The target is an RNA-processing protein from an Altiarchaeales archaeon.

Target sequence: MQYISIPEERLGVLLKSKREIENKTGTKITVQDTQVSIDGDALNEWIARDIVEAIGSGFEPNIALTLLNENQIFELISIKDFSTSKKDFERRKSRIIGTKGKVIRNLERLTQTKIRVHDKTVGIIGSHEDVHLAKEAILSILSGSKHSTAYRMIEKELKRRELFEF

The starting design is a 66-residue minibinder: MKISPSIIFRFIKKLEFMFERYGNEQAKEDLKAFLEELEKMVKKSKDEEERKELKKLIEYIKKILK

In silico complex, binder last:
């Protein structure tokens, strides 16, 4: 059995999808306040945990459920880990979102990933290579690099991939 | 639901990190449970390639736990 906490404002979304997650993972999910318990075979518990954690980080259930596919992975980045104060945290969070969410949309487009920022975290879902690339770009921006530097890094890597794929 | 060996390996790596870096006893117990589940999957598998991959995962967990 595993225990995980998710933000209170995400509990409603989880509860609406709870039965579908249970059916597809072969687990039993119980919600008490903000604590989510997951019970089943150990391997199934970990898959269900990824899906629940993705929902808690801001992903729609239909996107979180794609983690049942072997080609999809989920990565979670703590914005707070880069921050020295609440003011610094809000500044770094704002840099990742961008004006009207433009930075997130650019990263999603360039890397072919789904990215959500919720509360204190950035979640990334996509293929292993794409998520790794998106994660590197996000970590660069969180560390203080210019957005244009992160975008050029992505574009350079994508050109390298095209050369090897034909 | 059938879980691919590549997904299983990713969770083994996550548990290895939690166990070795933080001494997390729950991660150790989960690795033992994975070992038991993997051994059952090997017995049920009719695909020789899948069995080889599952056996590699079993050996990997055993190294972590020794």
């Amino acid at each position: 059995m595993q225990y995980i906490s998710i933000p209170e404002e995400r509990l409603g979304v989880l509860l609406k999808s709870k039965r579908e997650i249970e059916n597809k993972t072969g687990t039993k999910i119980t919600v008490q306040d903000t604590q989510v318990s997951i019970d089943g075979d150990a391997l199934n518990e970990w898959i269900a945990r990824d899906i629940v954690e993705a929902i808690g980080s801001g992903f729609e259930p239909n996107i979180a459920l794609t983690l049942l596919n072997e080609n999809q992975i989920f990565e979670l980045i703590s914005i707070k880990d880069f921050s020295t104060s609440k003011k610094d945290f809000e500044r770094r969070k704002s840099r990742i979102i961008g004006t009207k969410g433009k930075v997130i949309r650019n990263l999603e487009r360039l890397t072919q990933t789904k990215i959500r920022v919720h509360d204190k975290t950035v979640g990334i879902i996509g293929s292993h290579e794409d998520v790794h690339l998106a994660k590197e770009a996000i970590l660069s921006i969180l560390s203080g690099s210019k957005h244009s530097t992160a975008y050029r890094m992505i574009e350079k890597e994508l050109k390298r991939r095209e050369l090897f794929e034909f | 639901m059938k879980i691919s060996p590549s997904i299983i390996f990713r969770f083994i790596k996550k548990l290895e990190f939690m166990f070795e870096r933080y001494g997390n006893e729950q991660a150790k117990e989960d690795l033992k449970a994975f070992l038991e589940e993997l051994e059952k999957m090997v017995k049920k598998s009719k695909d020789e390639e899948e069995r080889k991959e599952l056996k590699k995962l079993i050996e990997y967990i055993k190294k972590i736990l020794k």

The site is mostly helical, with the target's hydrophobic Leu43, Trp46 and Ile47 alongside its acidic Asp41, Asp50 and Glu70. All structures and binding effects here are computed, not measured. Each mutant carries substitutions in the best binder so far, called the parent.

Would a mutant with glutamate in place of Ile3, alanine in place of Ile8, leucine in place of Phe11 and glycine in place of Phe34 outcompete the parent?

Result: No, it is predicted to lose, and it cannot be placed reliably. The original side chains together cover target Leu43, Trp46 and Ile47, so lost hydrophobic packing is a likely cause.

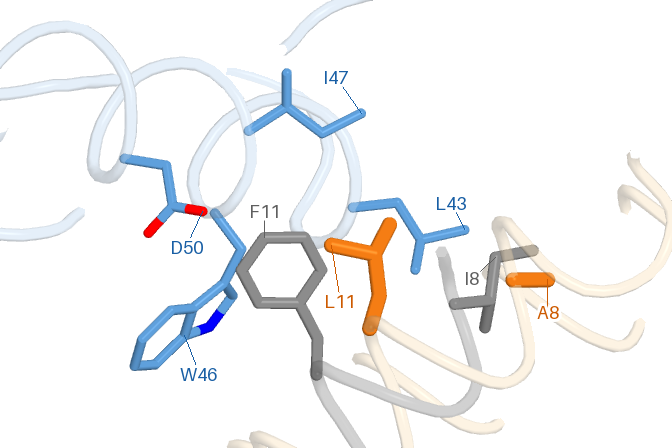
Leucine in place of Phe11 and alanine in place of Ile8 are overlaid on the parent's pose, old side chains gray and new ones orange, with target Leu43, Trp46 and Ile47 in blue. Dashes in these pictures mark polar contacts in a single prediction; the discussion ignores those that don't recur across predictions.

Is a mutant with aspartate in place of Ser4, phenylalanine in place of Arg10, glycine in place of Asp30 and leucine in place of Met41 a stronger binder?

Result: No, it is modelled as weaker, with an uncertain pose. The parent's Ser4 and Asp30 hydrogen-bond to target Glu70 and Trp46, respectively. The new aspartate may repel that glutamate, and glycine has no side chain to bond with.

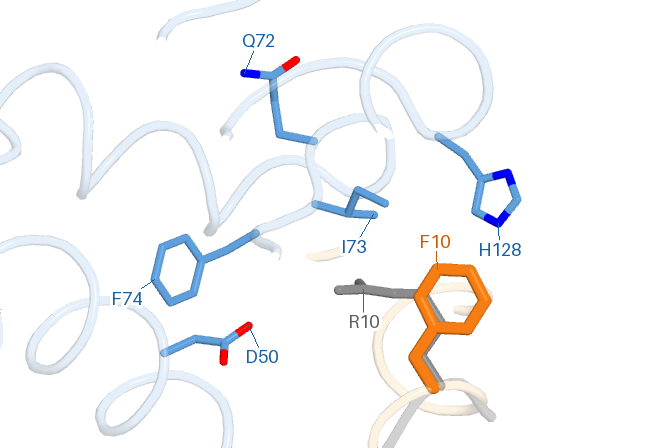
Phenylalanine in place of Arg10 is overlaid near target Ile73 and Phe74.

With valine in place of Ile3, threonine in place of Ile8, histidine in place of Arg10 and glutamine in place of Glu37, does the binder attach better?

Result: No, predicted binding is about as before, so the parent stays. Valine loses target Ile47, threonine and histidine keep their predecessors' partners, and glutamine removes a like charge beside target Asp41. Gains and losses may cancel.

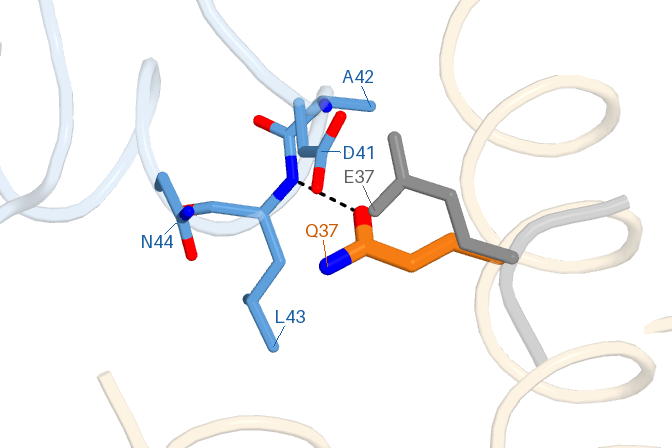
Glutamine in place of Glu37 appears with target Asp41, Ala42 and Leu43.

Does methionine in place of Ile7 affect binding?

Result: Not appreciably in the prediction, and it is not kept. Both side chains reach from the first helix to target Ile47 and Glu70, apparently doing the same job.

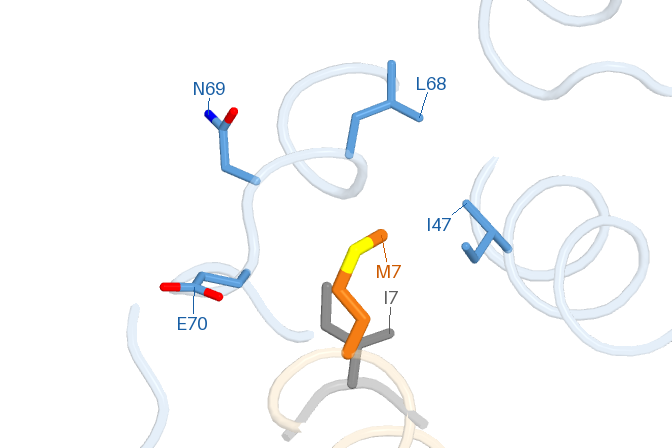
Methionine in place of Ile7 appears with target Ile47 and Glu70.

Is complex formation favoured or disfavoured by histidine in place of Phe11?

Result: Disfavoured, by prediction, with no dependable pose. The binder's Phe11 lies against target Trp46, Ile47 and Asp50, and a more polar ring probably suits this largely greasy patch less well.

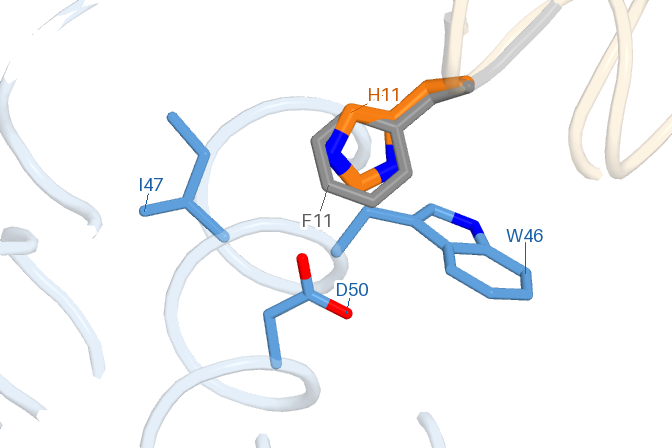
Histidine in place of Phe11 is overlaid near target Trp46, Ile47 and Asp50.

Would a mutant with asparagine in place of Leu15 outcompete the parent?

Result: No, it is expected to lose. In the first helix, Leu15 rests on target Trp46. The mutant's placement is unclear, but an amide is probably a poor cover for that ring.

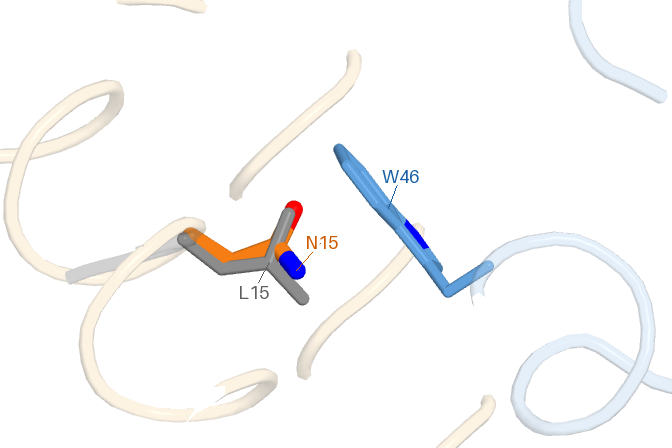
Asparagine in place of Leu15 is overlaid near target Trp46.

Do valine in place of Ile7, lysine in place of Ile8 and asparagine in place of Asp30 make a stronger binder?

Result: No, computed binding is weaker and the pose unresolved. Lysine brings charge to where the binder meets target Leu43, though disturbed contacts with target Ile47 or Trp46 could also matter.

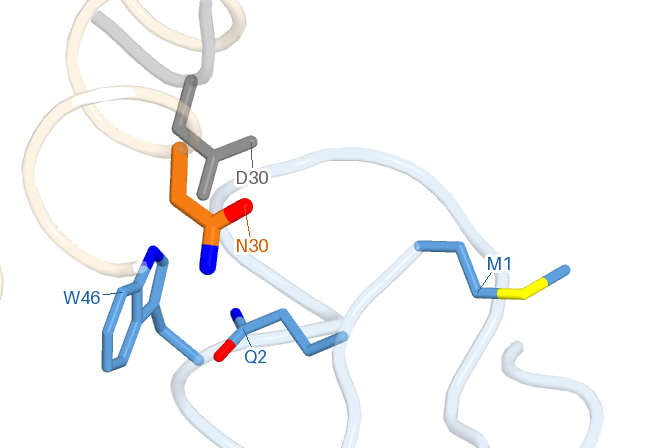
Asparagine in place of Asp30 appears with target Gln2 and Trp46.

With tryptophan in place of Lys14, does the binder attach better?

Result: No, it is predicted to attach less well, in no clear orientation. The binder's Lys14 lies along target Trp46 and forms a salt bridge with target Asp50. Losing that bridge may outweigh any relief from repulsion by target Arg49.

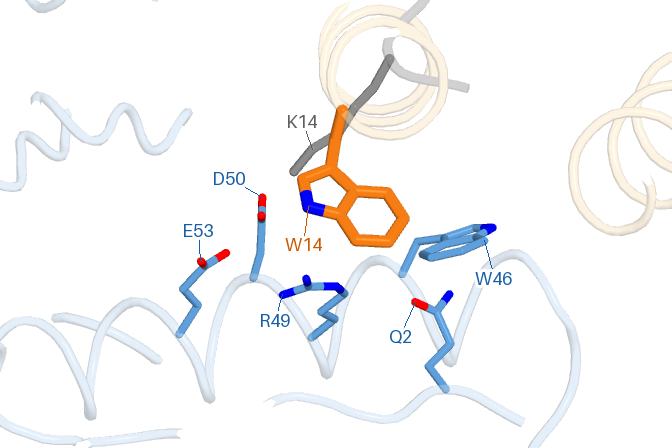
Tryptophan in place of Lys14 appears with target Trp46, Arg49 and Asp50.

Do methionines in place of Leu15 and Asp30, with isoleucine in place of Ala33, affect binding?

Result: They seem to: modelled binding weakens. Methionine cannot reproduce the aspartate's hydrogen bond to target Trp46, and isoleucine might crowd target Ala42, but there is no trustworthy pose to check.

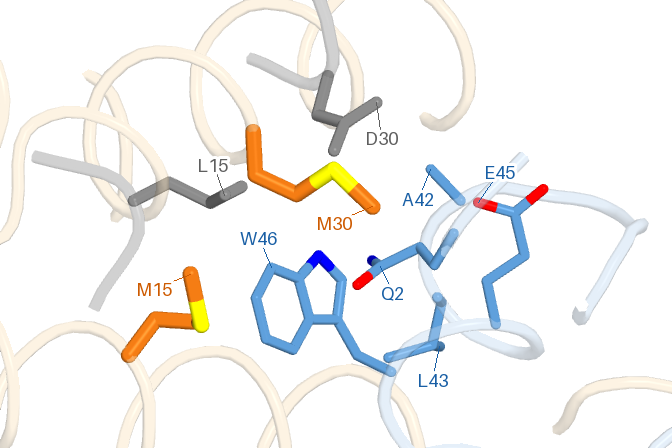
Methionines in place of Asp30 and Leu15 appear with target Ala42 and Trp46.

Is complex formation favoured or disfavoured by histidine in place of Arg10?

Result: Strongly favoured in the prediction, and this mutant becomes the parent. Both side chains touch target Ile73 from the first helix. Elsewhere, the binder's Met1 gains target Thr25 and Asn44, while its Phe11 loses target Asp50. A compact ring may fit better, but the contacts do not explain so large a gain.

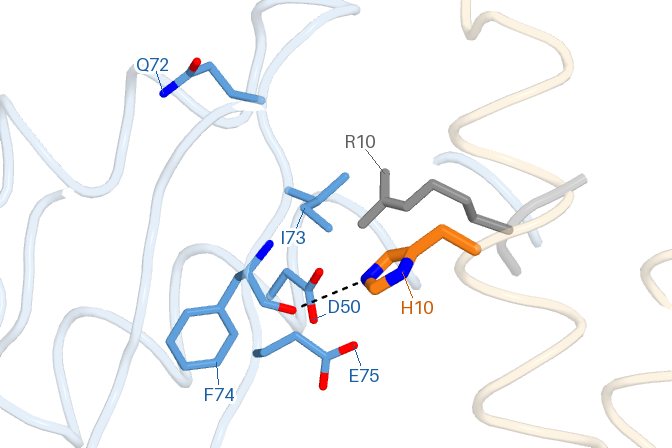
Histidine in place of Arg10 appears with target Ile73 and Phe74.

Would a mutant with valine in place of Ile3, methionine in place of Phe11, alanine in place of Lys14 and glutamate in place of Asp30 outcompete the parent?

Result: No, it is predicted to lose badly, with no settled pose. Alanine gives up the lysine's salt bridge to target Asp50 and, in this parent, a hydrogen bond to the backbone of target Phe74. The other substitutions may share the blame.

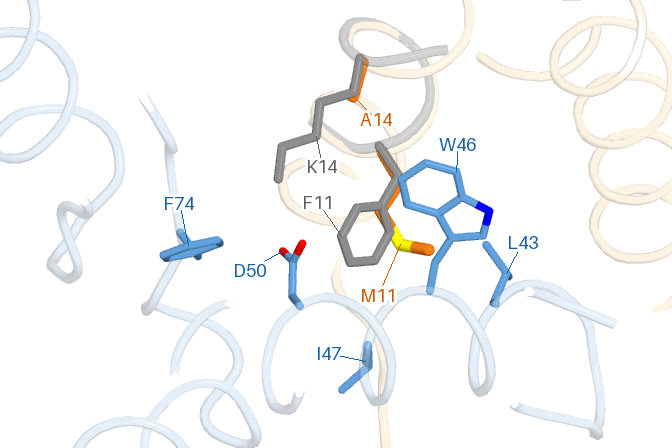
Methionine in place of Phe11 and alanine in place of Lys14 are overlaid near target Trp46 and Asp50.

Do glutamate in place of Met1, glycine in place of Ile3, histidine in place of Ser4 and asparagine in place of Ile7 make a stronger binder?

Result: No, it is computed to be far weaker, and its position is uncertain. The binder's opening loop loses the hydrophobic side chains that meet target Leu43 and Ile47, probably removing an anchor.

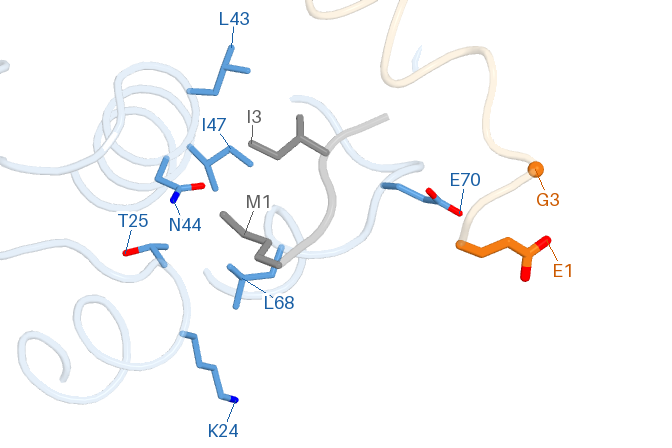
Glutamate in place of Met1 and glycine in place of Ile3 are overlaid near target Leu43 and Ile47.

With phenylalanine in place of Ser6, methionine in place of Ile8 and glutamate in place of Lys14, does the binder attach better?

Result: No, predicted attachment is far poorer, and no reliable complex emerges. Reversing the charge opposite target Asp50 is a plausible cause, though it is not tested alone.

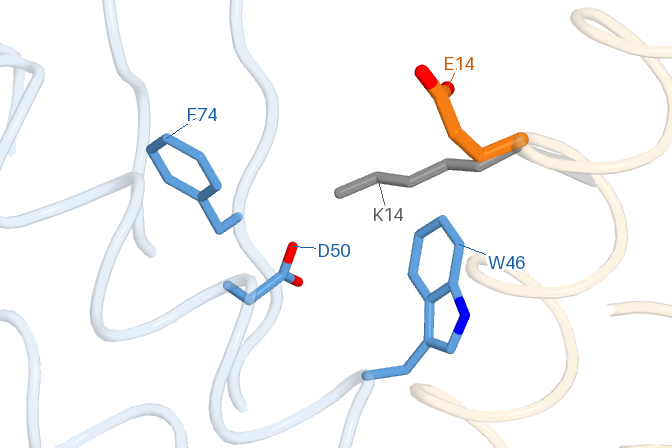
Glutamate in place of Lys14 is overlaid near target Trp46, Asp50 and Phe74.

Do valine in place of Ile3, methionine in place of Ile7 and leucine in place of Phe11 affect binding?

Result: They seem to: modelled binding weakens sharply. Methionine adds target Ile47 and Leu68, but valine loses target Leu43 and leucine loses target Ile47. The binder's Glu37 also drops its hydrogen bonds to the backbone of target Ala42 and Leu43.

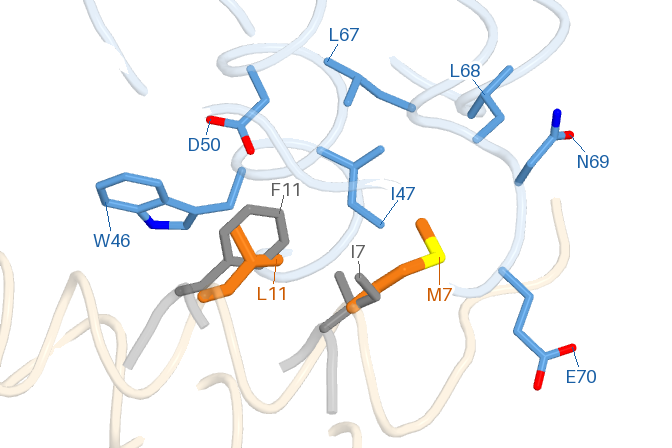
Methionine in place of Ile7 and leucine in place of Phe11 appear with target Trp46, Ile47 and Leu68.

Is complex formation favoured or disfavoured by phenylalanine in place of Met1, lysine in place of Ser6 and glutamine in place of Glu37?

Result: Strongly favoured, by prediction, and all three carry forward. Phenylalanine keeps target Ile47 and trades target Thr25 and Asn44 for the greasier Leu68. Lysine finds no lasting partner. Glutamine, in the second helix, preserves the backbone hydrogen bonds without a negative charge beside target Asp41. Better packing and less repulsion may both contribute.

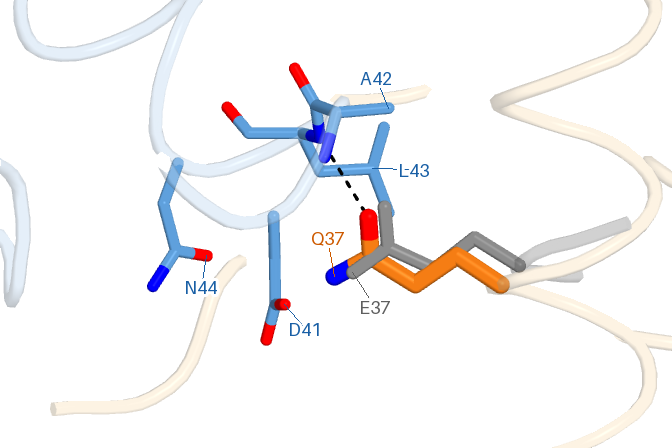
Glutamine in place of Glu37 appears with target Asp41, Ala42 and Leu43.

Would a mutant with methionine in place of Ile7, leucine in place of Phe11, threonine in place of Leu38 and glutamate in place of Lys62 outcompete the parent?

Result: Yes, it is predicted to, and it becomes the parent. Methionine again adds target Ile47 and Leu68, while leucine keeps only target Trp46. Threonine merely grazes target Leu43, and glutamate makes no stable contact. The binder's Ser4 and Lys6 gain hydrogen bonds to target Glu70 and Asn71, respectively. The same methionine and leucine fare badly in an earlier mutant, so context seems to matter.

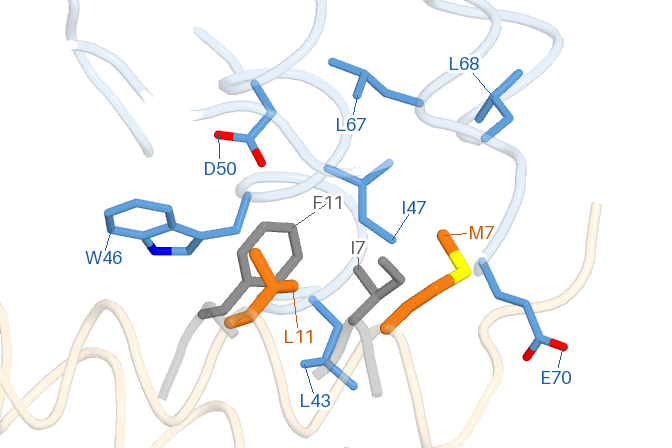
Methionine in place of Ile7 and leucine in place of Phe11 appear with target Trp46, Ile47 and Glu70.

Does threonine in place of Ile8 make a stronger binder?

Result: No, predicted binding is far weaker. Threonine still touches target Leu43, but a smaller, polar side chain probably covers it poorly. This cost may have masked the benefit of the binder's His10 when the two first appeared together.

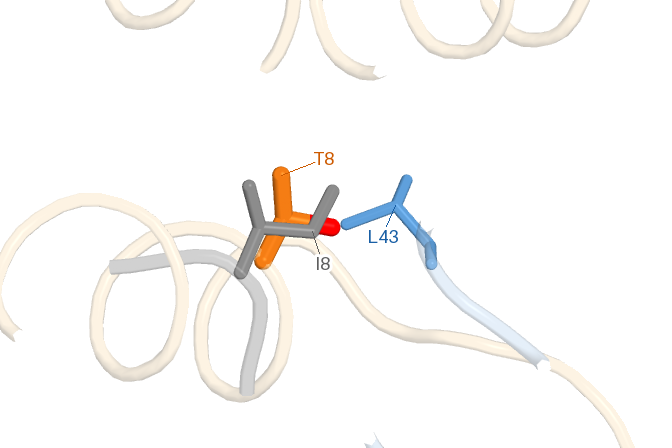
Threonine in place of Ile8 appears with target Leu43.

The best design is therefore the last parent, which carries Phe1, Lys6, Met7, His10, Leu11, Gln37, Thr38 and Glu62. It has a confidently modelled interface and is predicted to bind far better than the starting design.

Final sequence: FKISPKMIFHLIKKLEFMFERYGNEQAKEDLKAFLEQTEKMVKKSKDEEERKELKKLIEYIEKILK

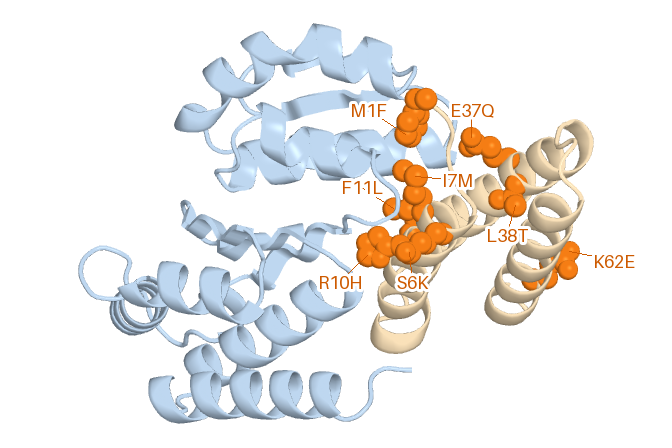
The final complex shows the target in pale blue and the binder in pale orange, with substituted side chains as orange spheres.

The predictions favour hydrophobic cover for target Leu43, Trp46, Ile47 and Leu68, supplied by binder positions 1, 3, 7, 8, 11, 15, 18 and 34. They also favour histidine at position 10 against target Ile73, the only gain traced to a single substitution. Around this core, the preferred binder has Lys14 paired with target Asp50, a neutral Gln37 bonding to the backbone beside target Asp41, and further hydrogen bonds from its own Ser4, Lys6 and Asp30. The predictions argue against polar side chains at binder positions 8, 11 and 15, giving up the lysine at 14, and stripping hydrophobic residues from the opening loop.